Substitutions in a nanobody against a Gemmataceae copper-binding protein

The target was a copper-binding protein from Gemmataceae, or possibly one domain of it: MPKWIRWNQQAQWPGTLALILLLTAGNGCSPSSAPTSAAKLYEFRGKVLDVSIEKRTATIQHEDIPGLMPAMTMTFQAGEAVDLEGFQVGDVVHGQLAVRGRDYVIVHLQRLDGDTRKP

The starting binder was a nanobody: QVQLVESGGGLVQAGGSLRLSCAASGRTTDDMDIGWFRQAPGKEREIVGAIFAPAGGIYYADSVRGRVTISRDYAQNTVYLQMNSLKPEDTAVYYCAAGEDIDPLRLRASDKYAYWGQGTQVTVSS

Structure prediction before any mutation:
Amino acid sequence: MPKWIRWNQQAQWPGTLALILLLTAGNGCSPSSAPTSAAKLYEFRGKVLDVSIEKRTATIQHEDIPGLMPAMTMTFQAGEAVDLEGFQVGDVVHGQLAVRGRDYVIVHLQRLDGDTRKP
Amino acid sequence: QVQLVESGGGLVQAGGSLRLSCAASGRTTDDMDIGWFRQAPGKEREIVGAIFAPAGGIYYADSVRGRVTISRDYAQNTVYLQMNSLKPEDTAVYYCAAGEDIDPLRLRASDKYAYWGQGTQVTVSS
């Protein structure tokens, strides 16, 4: 049975009335009124122009990403699964962006001129 | 209200360089997307490039790619267009424009930019 952490569930209008609600883990899986807000995935190819380990960002000069944006240079946040330390300026890469609204996150990044075999 | 003023235009020989400035006043444009457009006589206004906030995305049109650089000075509330290796076909009035939350798929559409400067003339002689 999955358990959900509901840290921020409060009354519908927190600025008008402050209600203290007892957080309960329901056995059901019906989050109330939650939209389908899953991020949409886009594949991209490009060249790394900058990597910031401190900010967890990569600046990518990418090719056209159909349905999202034309070829341009953009700085993306990297998800936790991306090992930014494994990339450097000049690397030609293929990756995936998770896009929710105007929030762009690299969730997969792979060097194209690297060997993908695992020892 | 945002007011935009372009400067730095002029007459230059082919192969030369110019730096255009887009100075903003009224409020900061740190959270705005800034586009550079140009219009040659008898032609439609076209994008040259754009710089996006806050992610810092930068777009260049194919006709100028490799020859221009857009940068932003947040302290001066100014965006620059550095143009190198200028050609006679770069002759145009250059405009800066500002908008909020511009969809990257629509970055070329001039009607998505709410604020416009008056323009600065660039003339490239052969």

The site comprised a target loop from Gly67 to Ala71, the strand following it, and Arg102 in another loop. From the binder's CDR2, Phe52 and Tyr59 lay against target Met72 and Pro70, and Ile58 paired backbones with target Thr73. From CDR3, Pro104, Leu105 and Leu107 covered the first loop, while Asp101 and the backbone of Ile102 held target Arg102.

All structures and outcomes here were predicted, and none came from an experiment. Every substitution was made in the binder, and numbering is sequential along each chain rather than by an antibody scheme.

The first round tried Pro54Ile in CDR2, where the proline had no steady contact with the target. The predicted effect on affinity was strongly beneficial, and this became the running best. Ile54 packed against target Arg102 and Tyr104, and binder Ala55 gained a backbone hydrogen bond with target Thr75. The branched side chain probably covered exposed nonpolar surface, while removing the proline ring may have freed the backbone to pair with the target strand.

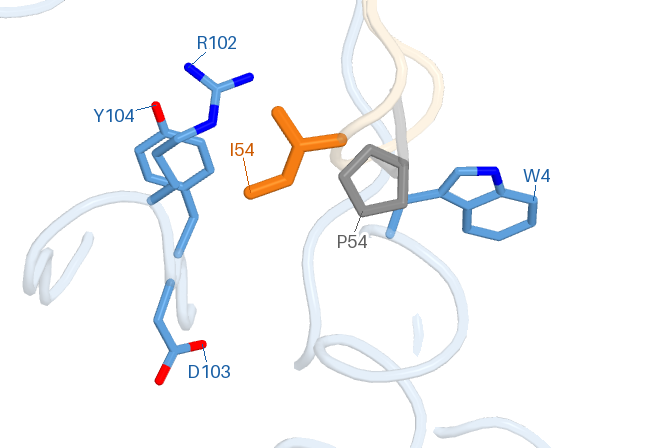
Pro54Ile near target Arg102 and Tyr104, with the old binder laid onto the new pose, the old side chain gray, the new one orange and target residues blue. Dashes in these pictures mark polar contacts in a single prediction; some don't hold up in repeat predictions, and the text doesn't count them.

Next came Asp30Met in CDR1 with Leu107Asp in CDR3. Asp30 had no lasting contact, whereas Leu107 rested on target Pro70. In this variant, predicted recognition of the target was far poorer than in the running best. No reliable pose emerged. A charge against the nonpolar proline ring was a plausible cause, though the substitutions were not separated.

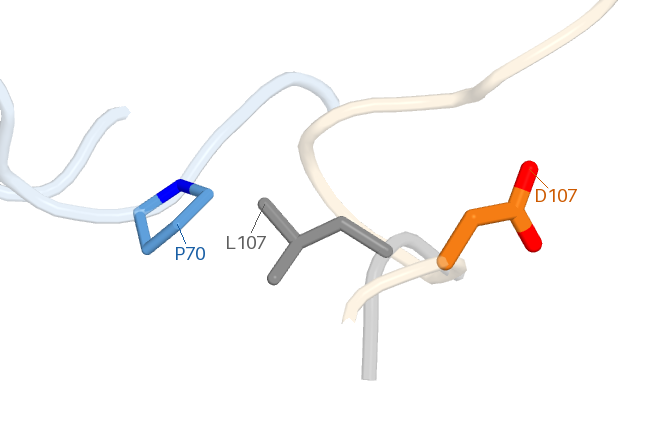
Leu107Asp beside target Pro70.

Ile58Thr changed the CDR2 residue whose backbone bonded to target Thr73. The binder was expected to bind about as before, and the change was not kept. Threonine made the same hydrogen bond, which needs no particular side chain, and both residues are beta-branched and suit strands.

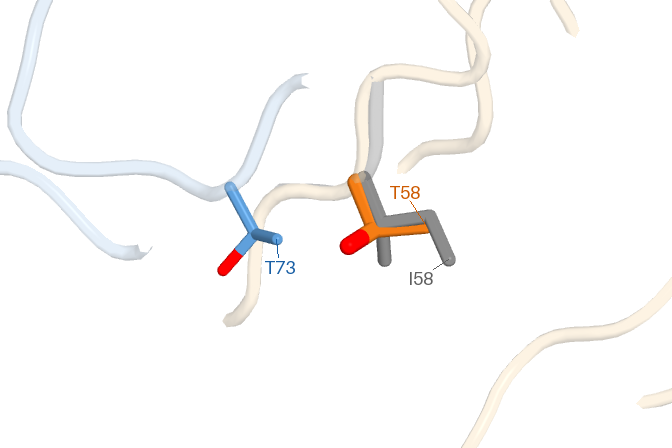
Ile58Thr beside target Thr73.

Ala53Pro and Gly57Arg were introduced together in CDR2. Ala53 had no steady contact, and Gly57 grazed target Met72, Thr73 and Met74. The pair pushed predicted binding sharply downward. The complex could not be modelled with confidence. Arginine may have crowded the target strand, or proline may have distorted the loop.

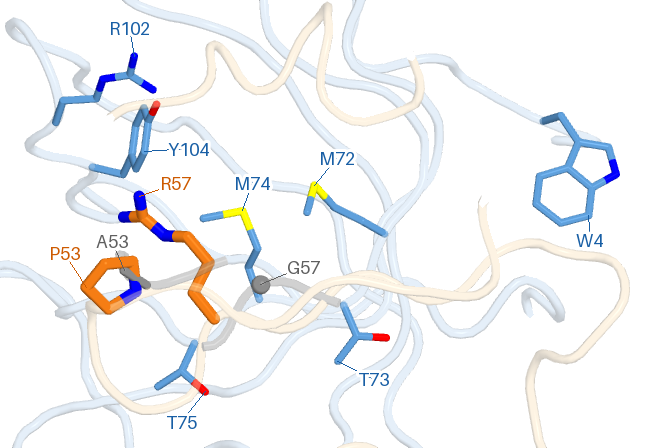
Gly57Arg and Ala53Pro, with target Met72 to Thr75, Arg102 and Tyr104.

Another round combined Asp33Gly in CDR1, a position without stable contact, and Tyr59Gly, at a ring that lay on target Pro70 and Met72. The computed effect on affinity was severely detrimental. The binder found no convincing placement. Losing the ring probably removed important packing, although either glycine could also have loosened the binder's own structure.

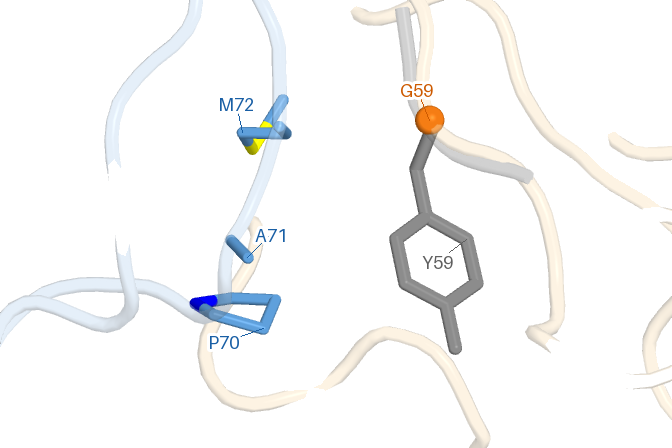
Tyr59Gly near target Pro70, Ala71 and Met72, with the variant laid onto the earlier design's pose.

Gly56Asp added a side chain in CDR2 where glycine had brushed target Thr73. Predicted recognition improved over the running best, and Asp56 was carried forward with Ile54. The aspartate touched target Thr73 and Thr75 only lightly, so contacts did not explain the gain. It may have steadied the turn, a setting that aspartate often suits.

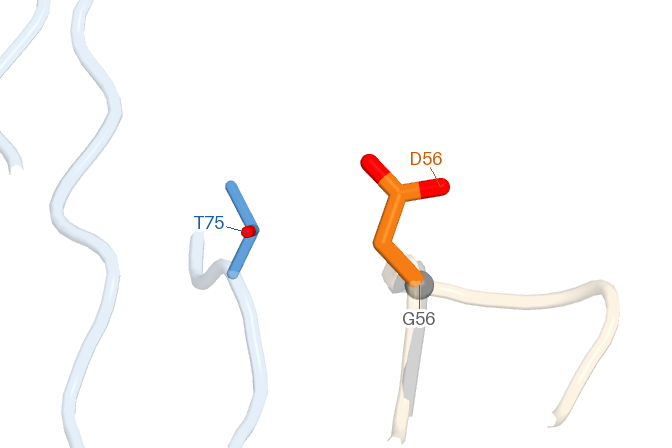
Gly56Asp beside target Thr75.

Leu107Val shortened the side chain resting on target Pro70. The binder was predicted to bind about as readily, and leucine stayed. Valine only just reached the proline, suggesting that snug packing here was not essential.

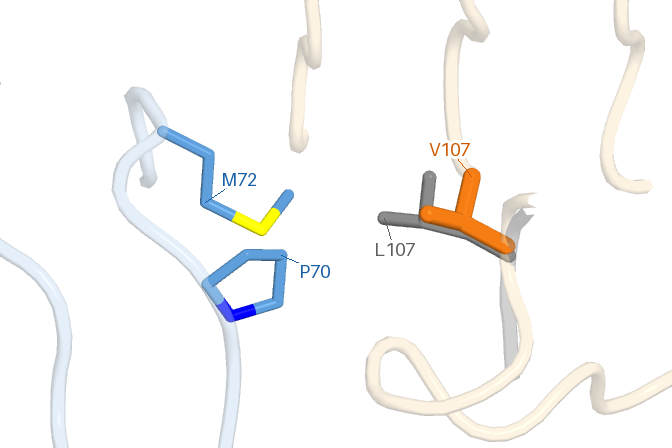
Leu107Val with target Pro70 and Met72.

Asp103Asn and Leu107Phe then altered two CDR3 residues, the first skimming target Leu68 and the second lying on target Pro70. Together they moved modelled binding downward. Asn103 had no steady contact. Phe107 packed on target Pro70 and Met72, and binder Arg108 settled on that proline too, but binder Leu105 lost target Met69. The larger ring may have shifted CDR3; in any case, the added packing brought no net benefit.

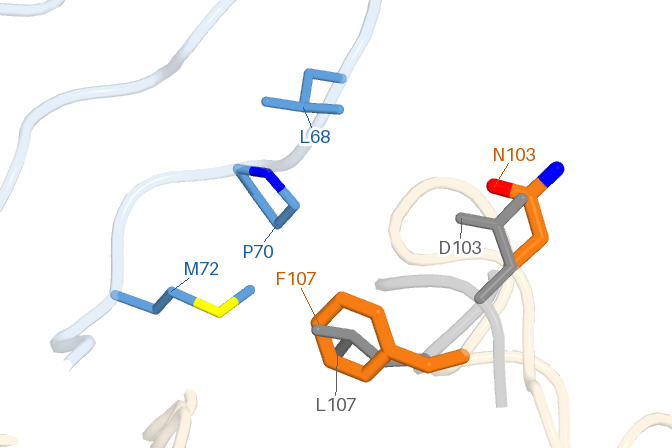
Leu107Phe and Asp103Asn with target Leu68, Pro70 and Met72.

Asp111Ser removed a charge from a CDR3 position with no regular target contact. Essentially no effect on affinity was expected, and the running best stood. Serine also stayed clear of the target, which probably explained the indifference.

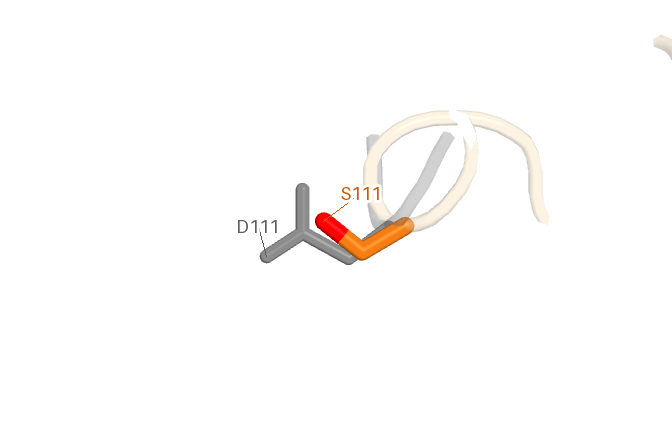
Asp111Ser, with no target residue close enough to be drawn.

Ile54Asp and Asp101Tyr involved two residues that packed on target Arg102, with Asp101 also forming a salt bridge to it. Computed recognition was much poorer than in the running best. Both new residues packed on the arginine, and Asp54 took over the salt bridge. Moving the charge evidently did not make up for losing the nonpolar side chain at 54, the acid at 101, or both.

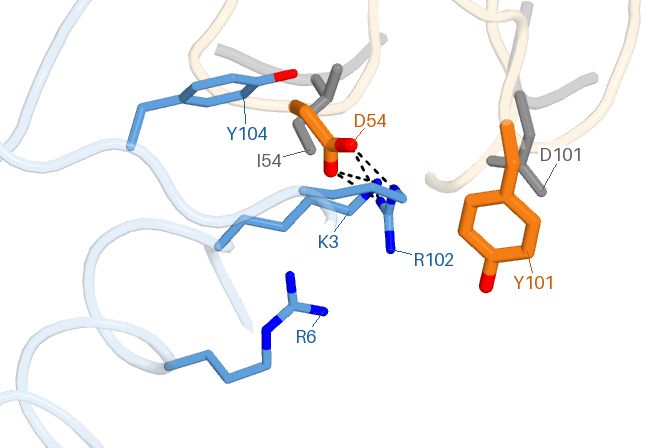
Ile54Asp and Asp101Tyr with target Lys3, Arg6, Arg102 and Tyr104.

Asp101Pro changed that salt-bridging residue alone. The binder was now predicted to bind far less readily. Proline scarcely reached target Arg102, and renewed packing of binder Ile54 on target Tyr104 did not compensate. With the tyrosine variant, this pointed to a need for the acid at 101, though proline might also have strained CDR3.

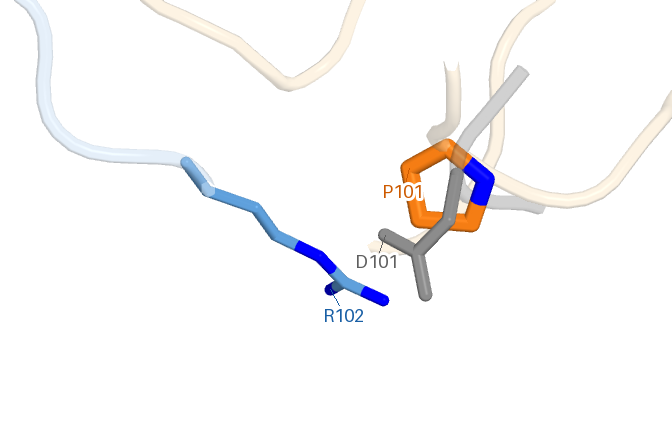
Asp101Pro beside target Arg102.

Gly57Leu was paired with Arg108Ser in CDR3. The glycine had lightly touched target Met72 to Met74, and the arginine target Pro70. These substitutions drove predicted binding steeply downward, and there was no dependable pose. Both variants with a bulky residue at 57 had now lost their pose, suggesting little room there, although each carried another change.

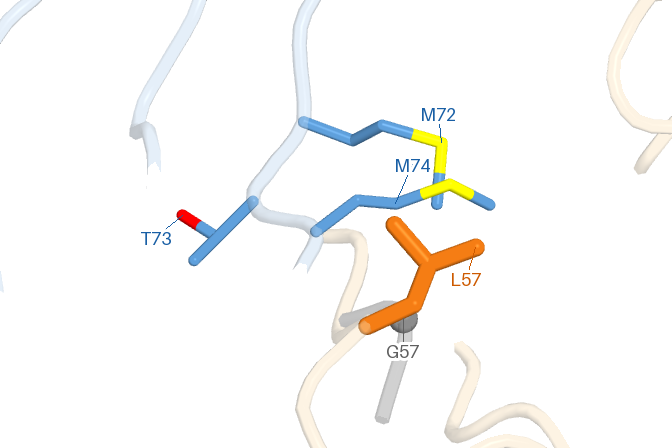
Gly57Leu near target Met72, Thr73 and Met74, with the variant laid onto the earlier design's pose.

Asp103Glu lengthened the binder's acidic side chain at the edge of target Leu68. No appreciable effect on affinity was predicted, and it was not adopted. Glutamate made no steady contact, so the original light touch seemed to matter little.

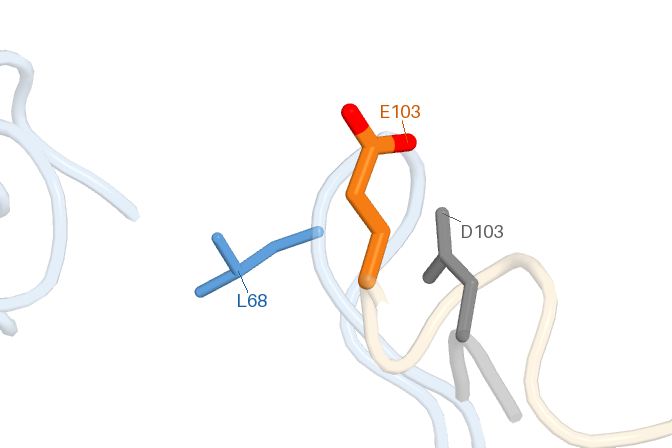
Asp103Glu beside target Leu68.

Asp103Pro placed a rigid, uncharged residue at the same marginal contact with target Leu68. Modelled recognition was about equal to that of the running best, which was retained. Pro103 had no lasting contact, while binder Leu105 traded packing on target Met69 for a backbone hydrogen bond with target Leu68. The charge thus appeared dispensable, making Phe107 the likelier cause of the decline with Asp103Asn and Leu107Phe.

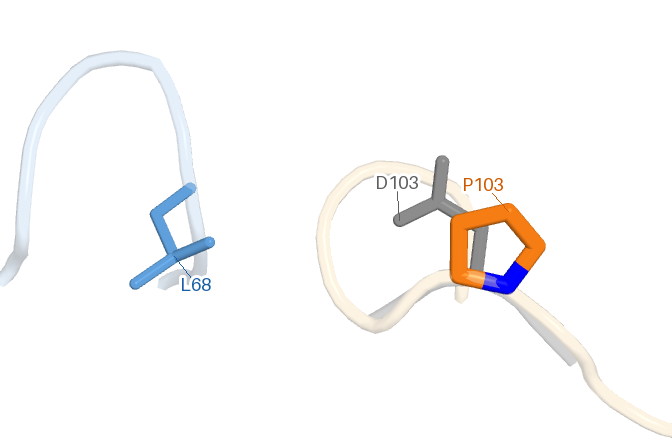
Asp103Pro beside target Leu68.

Phe52Leu and Ile54Val trimmed two CDR2 side chains, which packed on target Met72 and Arg102 respectively. The binder was predicted to bind more readily, and both entered the running best. Leu52 kept target Met72, and Val54 lay on target Arg102 and Tyr104. Binder Pro104 and Leu105 left target Met69, while Pro104 gained target Met74 and binder Leu107 gained target Met72. Smaller nonpolar residues may have let CDR3 settle against the strand, but neither could be credited alone.

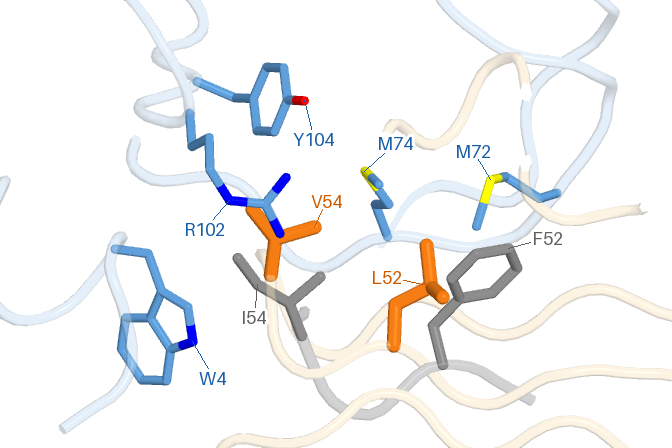
Ile54Val and Phe52Leu with target Met72, Met74, Arg102 and Tyr104.

Asp103Ala cut back a binder side chain that now grazed target Leu68 and Arg102. Predicted binding barely moved, and aspartate remained. Alanine had no steady contact, and binder Pro104 regained target Met69 without evident benefit. Position 103 again appeared to contribute little.

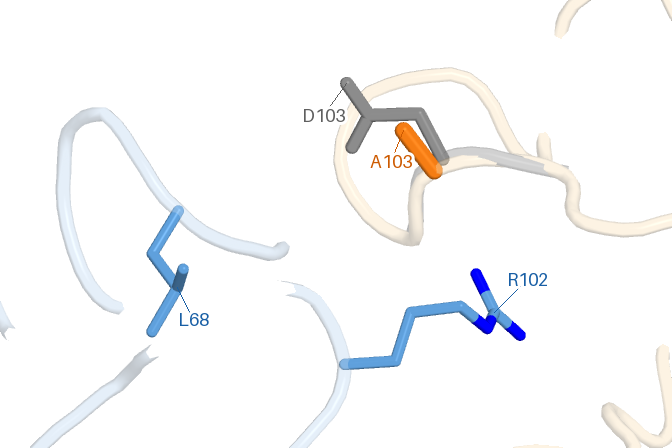
Asp103Ala with target Leu68 and Arg102.

The best design overall carried Phe52Leu, Pro54Val and Gly56Asp. It had a confidently modelled interface and was predicted to bind far better than the starting nanobody: QVQLVESGGGLVQAGGSLRLSCAASGRTTDDMDIGWFRQAPGKEREIVGAILAVADGIYYADSVRGRVTISRDYAQNTVYLQMNSLKPEDTAVYYCAAGEDIDPLRLRASDKYAYWGQGTQVTVSS

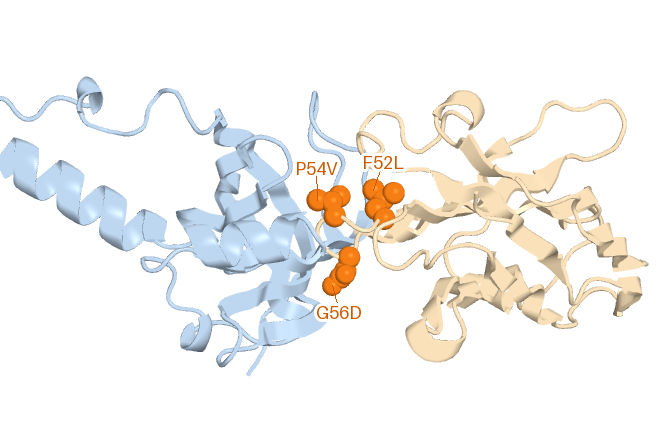
The whole final complex, with the target pale blue, the binder pale orange and side chains differing from the start as orange spheres.

For this target, the predictions favored a CDR2 that paired with the exposed strand, through the backbones of binder Ala55 and Ile58 against target Thr75 and Thr73. They favored a branched nonpolar residue at binder position 54, against target Arg102 and Tyr104, and aspartate at 56. Binder Asp101 supplied the salt bridge to target Arg102, supported by the backbone of Ile102. Binder Leu52, Tyr59, Pro104, Leu105 and Leu107 covered the largely nonpolar surface of target Gly67, Leu68, Pro70, Met72 and Met74. Binder positions 58, 103 and 111 tolerated the single substitutions tried, as 107 tolerated valine.

The predictions most clearly disfavored proline at 54 and replacing the acid at 101. On the weaker evidence of paired substitutions, they also argued against bulk at 57, proline at 53, removing the ring at 59, an acid at 54, and an acid or a large ring at 107.